Interviewer: A loop phenylalanine, next to a methionine, marks this site on a TfoX N-terminal domain-containing protein from Rhodobacterales.

The target sequence is: MAYDDGMAAQLRDDLGDLEGLREVKMFGGLCFMWRGNMLCGAHGQNGGGGLMRVGKDWHARALSLPGVRPMAMTGRSMTGFVDLDETAMGDDTVRAAALAMAKEFVGALPAK

The starting nanobody is: EVQLVESGGGLVQPGGSLTLSCAASGFISRILEMAWYRQAPGKKRELVAGILSNGRTDYADSVKGRFTISRDNAKNSVYLQMNSLRAEDTAVYYCAAFVLDGDWDDLNLYWGQGTLVTVSS

Predicted structure:
């Protein structure tokens, strides 16, 4: 698999009893879909990381957190997505803040 | 919005071959990964093969060496060549696409309708 099992387990624990959460395994990583919307995931690209969908409004603030970096795919910037490196994923405070941003943004989206 | 149309499923004998096709249409310039999943009766849907936007492919261990995923960018289509088919490969096969929609801030997973592959004598 192309993602860290420990990061995936941590995200499962953090997301606990979130209703409507489903996991989708893909070769690029493990995605957590909340009511049909991408919430977060664990991936193995560029040394691995935790992808968080924080949305446009939180984007700049999320990037100010230590170990949180921009996410880009296909050579394009993914505004509204940030990537937590292994240090940030291991930091309960940073990880919780990023997840709170993601849950607030994604939780306000219409279910799919 | 992306639409996926699968074809190529059917009945085949053990040891036989089958090619599945999945044509993508709509706003397709932002597809990050296309993949094939399968679901046998009473089992969870499982990842079979995938192809990333950079062309990298990967496969579940159970199908490595027998299945090949490929892409035709001009037709926005992916194919799954299935060789040396076994009874355990019997399942509904689903095409899926991970797409960045909107202003690059909405990652969506789209599914096809599924196509049945039956491997039986």

How do they meet?

Designer: Binder E33, L47, D58 and F98 gather around that phenylalanine, F27, and its neighbour M26. CDR3 also reaches the target's greasy M38, M78 and F81 and basic R53 and K112. Every structure and outcome here is computed rather than measured.

Interviewer: How does N108E, in the binder's CDR3, compare with the start?

Designer: It probably underperforms. N108 hydrogen-bonds to target K112. Glutamate might seem a natural partner for lysine, but the variant cannot be placed reliably, so the cause is unclear.

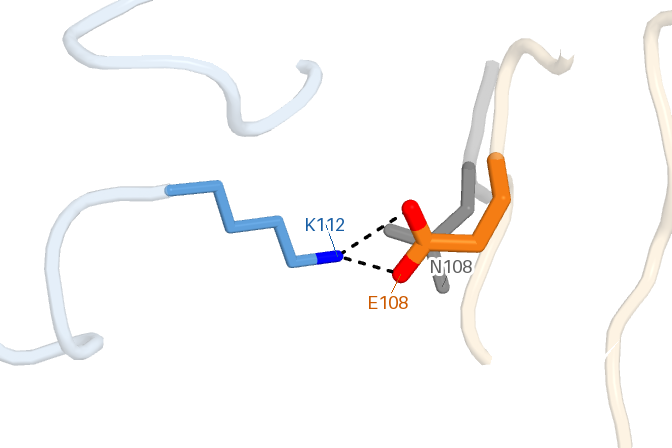
N108E beside target K112, with the old side chain gray, the new one orange and target residues blue. Here and below, any dashes link polar atoms that lie close in one sampled model; the description keeps to bonds found in a majority of the models.

Interviewer: Does W104E, in CDR3, help or hurt?

Designer: It is predicted to be neutral, so the start stays. Tryptophan rests against target R76, whereas glutamate only grazes K56. Binder D105 loses its bonds to target R53 and K56, while binder E33 gains packing against F27.

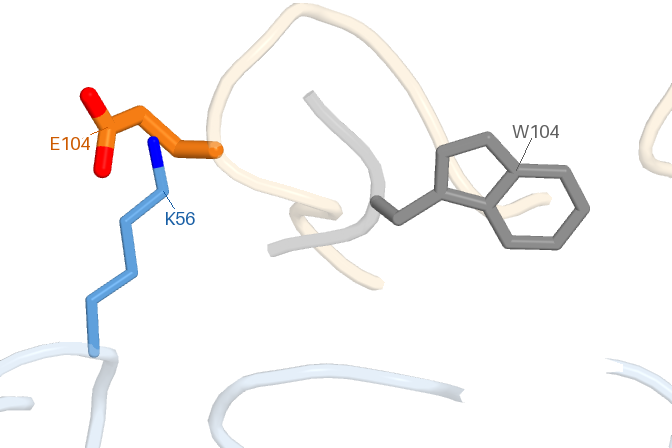
W104E near target K56, with the old binder overlaid on the new pose.

Interviewer: How does neighbouring D105W affect the favourability of binding?

Designer: Predicted favourability goes down. Aspartate forms a salt bridge with target K56 and a backbone hydrogen bond to R53. Tryptophan may be too bulky, though its pose is too uncertain to tell.

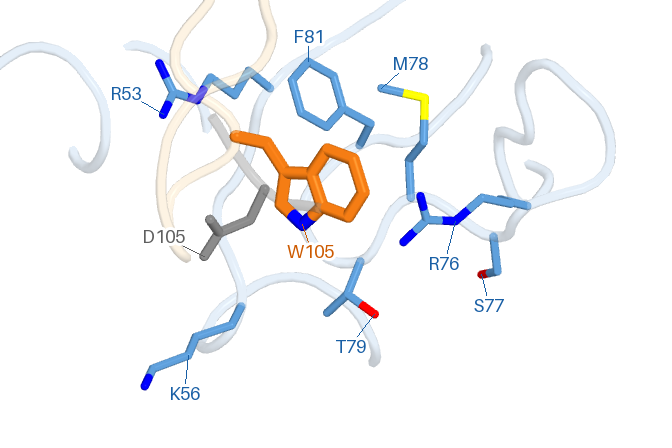
D105W among target R53, K56, T79 and F81.

Interviewer: How would you classify L32N/L107I?

Designer: As affinity-enhancing in the prediction, making it the best design so far. In CDR1, N32 keeps target M73 and adds T74. In CDR3, I107 keeps target F81 and trades M38 for M73 and M78. Either mutation could be responsible.

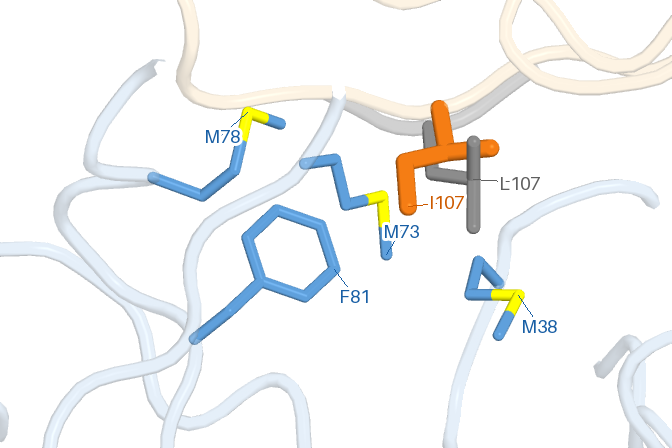
L107I among target M38, M73, M78 and F81.

Interviewer: How does adding L100Q compare with that design?

Designer: Its predicted affinity falls far short. This CDR3 leucine nestles against target M73, T74 and M78, which glutamine only brushes, and binder I107 loses M73. A polar amide probably suits this greasy patch poorly.

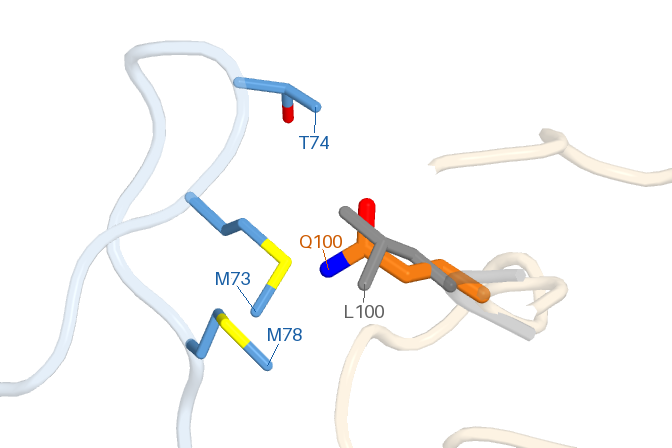
L100Q beside target M73, T74 and M78.

Interviewer: How does D58L/W104L perform?

Designer: It probably underperforms the best design so far. In CDR2, leucine meets target F27 as aspartate does. L104 gives up tryptophan's contacts with target R76 and M78, and binder I107 loses M73. This variant cannot separate the two effects.

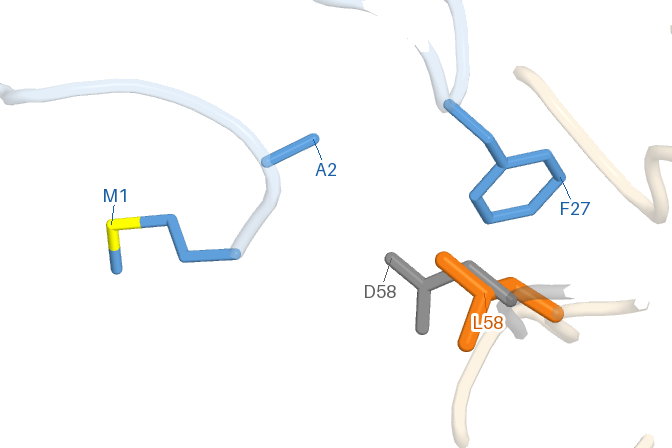
D58L near target M1, A2 and F27.

Interviewer: How do you rate F98M, in CDR3?

Designer: It is predicted to help, and it carries forward. Both side chains lie against target M26, but binder L109 now reaches M26 too. Flexible methionine may let its neighbours settle more closely than a rigid ring does.

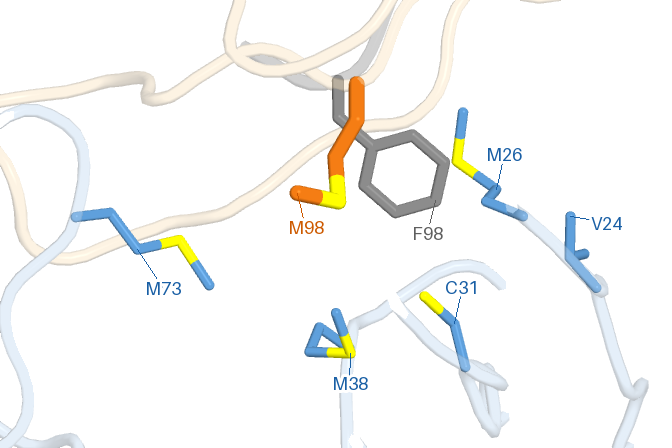
F98M among target V24, M26, C31, M38 and M73.

Interviewer: What does M98Y then do to binding?

Designer: Computed favourability drops sharply. Tyrosine still meets target M26, and binder D105 gains contact with target K56, so the contacts offer no explanation. The ring and its hydroxyl may fit badly.

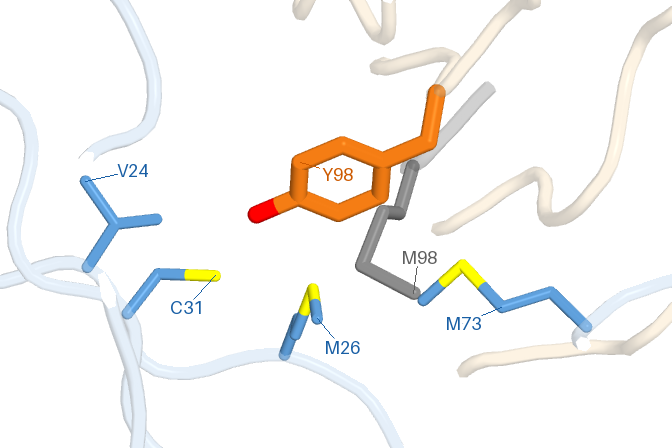
M98Y among target V24, M26, C31 and M73.

Interviewer: Which class does D58V fall into?

Designer: Affinity-reducing, by prediction. Valine keeps target F27, but framework L47 loses target K25, M26 and F27. That may outweigh new contacts from binder L52 to F27 and from binder D103 and D105 to target K56.

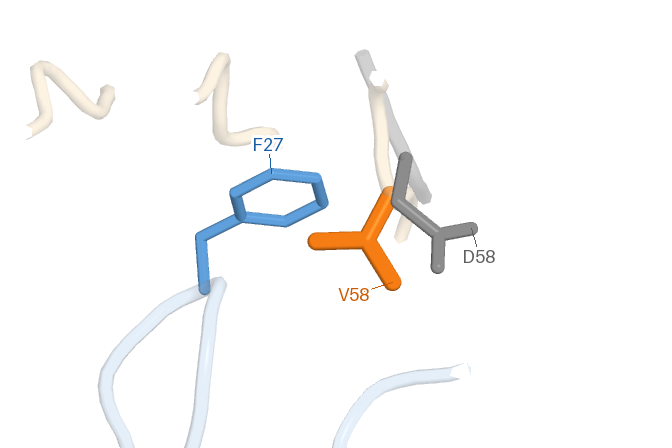
D58V beside target F27.

Interviewer: How does Y59R, in CDR2, compare in affinity?

Designer: It is predicted to outperform the best design so far, and replaces it. Tyrosine and arginine both merely skim target F27, so the contacts leave the gain unexplained.

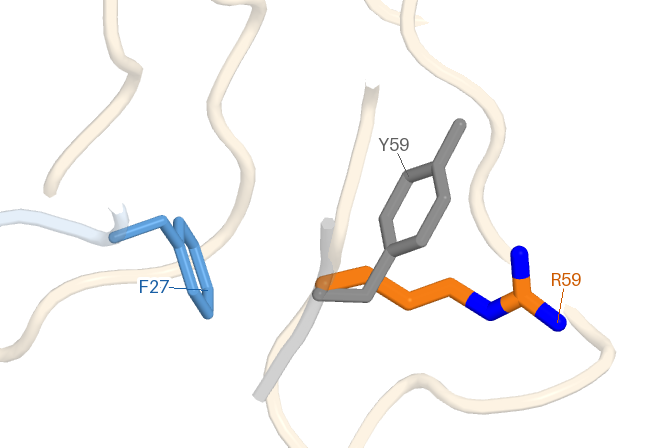
Y59R near target F27.

Interviewer: What is your evaluation of W104D?

Designer: It probably matches the best design so far, which stays. Aspartate gives up target R76 and M78, and binder L100 and I107 lose some methionine contacts. As with glutamate, the tryptophan's packing seems dispensable.

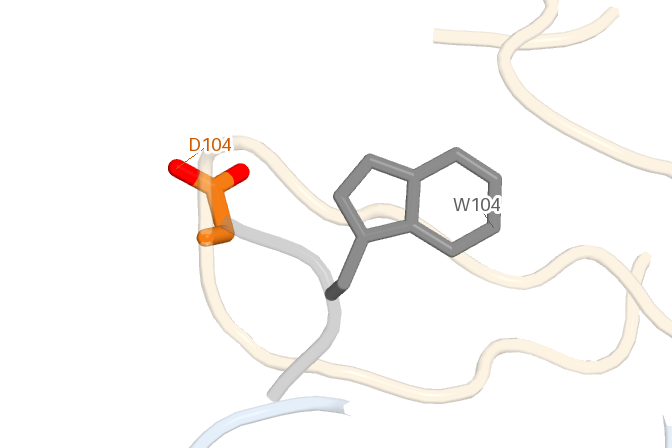
W104D, with the old binder overlaid on the new pose and no target residue close enough to draw.

Interviewer: Does R56Y/D106R help, hurt or neither?

Designer: It is predicted to hurt badly. Position 56 in CDR2 makes no lasting contact either way. D106 in CDR3 forms salt bridges with target R53 and K112; arginine loses both, and the binder shifts. Charge repulsion is a plausible cause, though the mutation is not isolated.

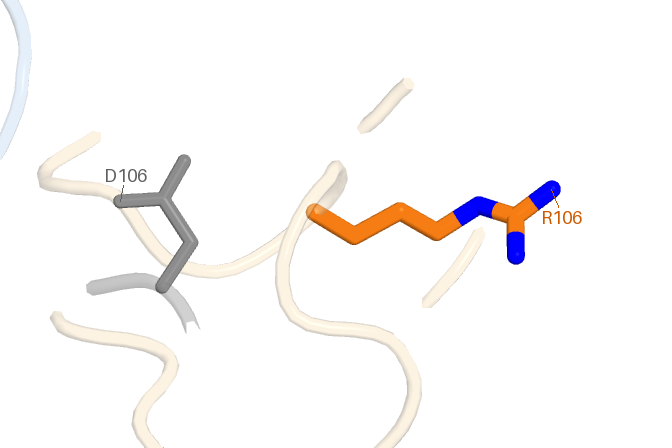
D106R, with the old binder overlaid on the new pose and no target residue close enough to draw.

Interviewer: How does binding respond to L52F/T57D, both in CDR2?

Designer: Modelled favourability is about unchanged, so neither is kept. Leucine grazes target G28, while phenylalanine lies against F27 and G28. Position 57 stays out of steady contact. Extra packing need not bring a gain.

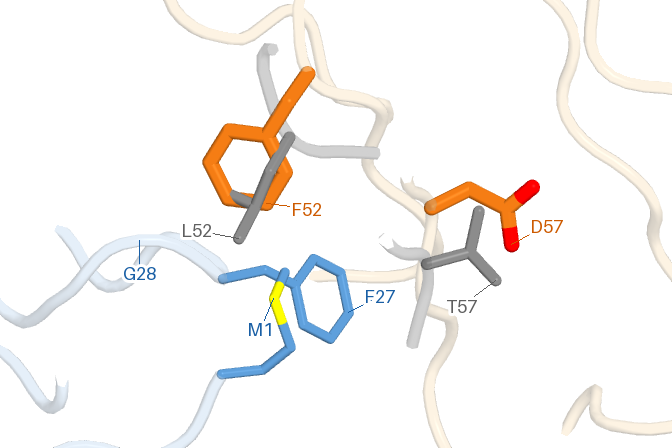
L52F/T57D near target M1, F27 and G28.

Interviewer: How would you classify S29N/L100D?

Designer: As strongly affinity-reducing in the prediction. In CDR1, N29 loses serine's faint touch on target T74. D100 keeps target M78 but loses M73 and T74. Together with L100Q, this suggests that position 100 needs a hydrophobic side chain.

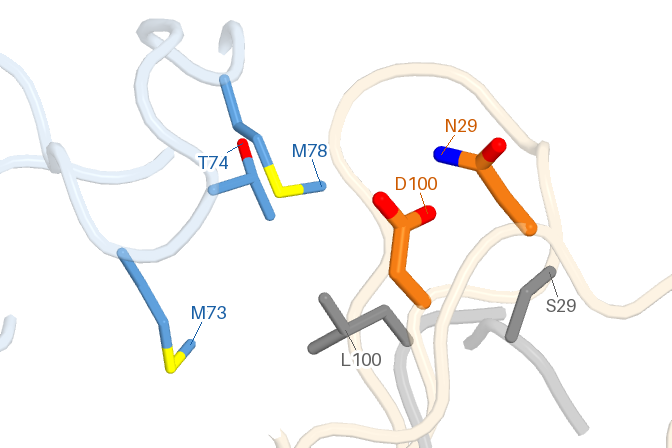
S29N/L100D near target M73, T74 and M78.

Interviewer: Where does D105L/D106V stand against the best design so far?

Designer: Its expected affinity falls far short. Both aspartates engage target R53, and D106 also pairs with K112. With hydrophobic replacements no dependable pose emerges, perhaps because those basic residues lose their acidic partner.

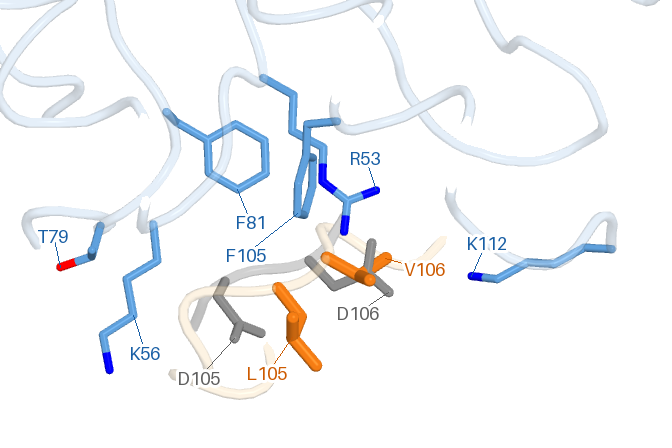
D105L/D106V near target R53, K56 and K112.

Interviewer: How does M98V/W104F fare?

Designer: It probably underperforms by a wide margin. Valine still touches target M26, while F104 loses target R76 and M78, and binder I107 loses M73. Since position 104 tolerates acids, short, branched valine is the likelier culprit, though that remains an inference.

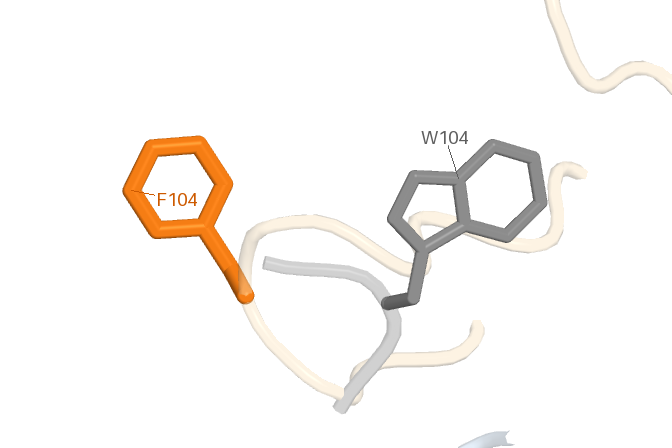
W104F, with the old binder overlaid on the new pose and no target residue close enough to draw.

Interviewer: What rating does R56N/D106P get?

Designer: It is predicted to hurt greatly. Position 56 again has no stable partner. Proline makes a backbone hydrogen bond to target R53 but forfeits both salt bridges, and the pose moves. Losing the negative charge probably matters even without reversing it.

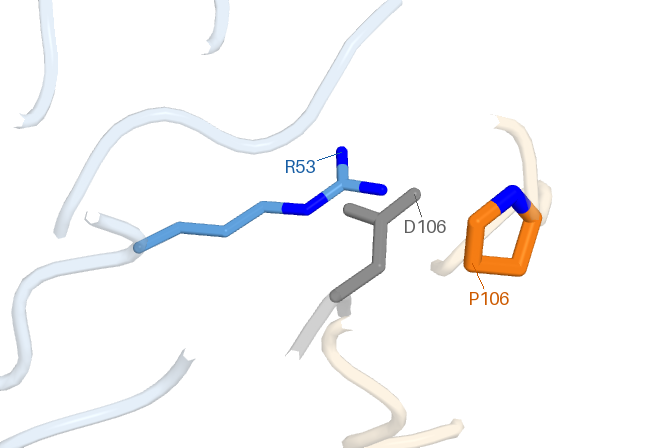
D106P beside target R53, with the old binder overlaid on the new pose.

Interviewer: What happens to binding with T57V/D105L?

Designer: Computed favourability goes down. V57, like threonine, makes no steady contact. L105 keeps the backbone bond to target R53 and adds packing against T79, so lost contacts do not explain it. Removing an acid near a basic surface might.

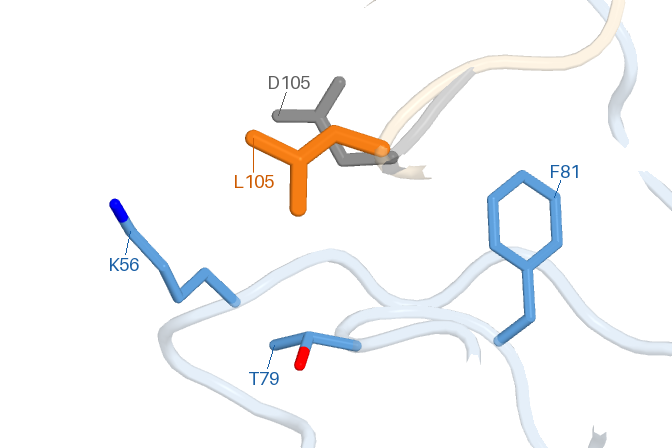
D105L near target K56, T79 and F81.

Interviewer: Which design is best overall?

Designer: The one carrying L32N/Y59R/F98M/L107I. It is predicted to be far better than the start, with moderate confidence in its interface.

Its sequence is: EVQLVESGGGLVQPGGSLTLSCAASGFISRINEMAWYRQAPGKKRELVAGILSNGRTDRADSVKGRFTISRDNAKNSVYLQMNSLRAEDTAVYYCAAMVLDGDWDDINLYWGQGTLVTVSS

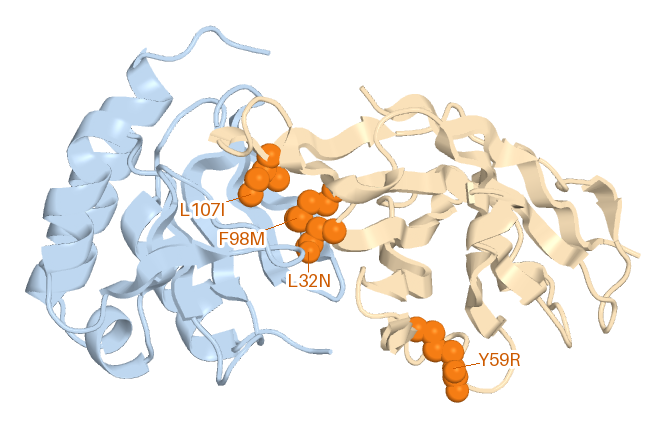
The final complex, with the target pale blue, the binder pale orange and the L32N/Y59R/F98M/L107I side chains as orange spheres.

Interviewer: What does this target want from a binder?

Designer: The predictions favour aliphatic or flexible hydrophobic side chains against its methionines: binder M98 on M26, L100 on M73 and M78, and I107 among M38, M73, M78 and F81, although I107 shares its credit with N32. They also favour an acid at binder position 106, facing target R53 and K112, supported by D105 and N108. Around target K25 to G28, binder E33 and Y37 bond to the backbone while L47 and D58 provide packing. Binder R59 is favoured for no evident reason.

They disfavour rings at binder position 98, polar residues at 100, glutamate at 108, hydrophobic replacements at 58 or 105, and variants that remove D106. Position 104, despite the tryptophan's contacts, accepts either acid with little predicted change.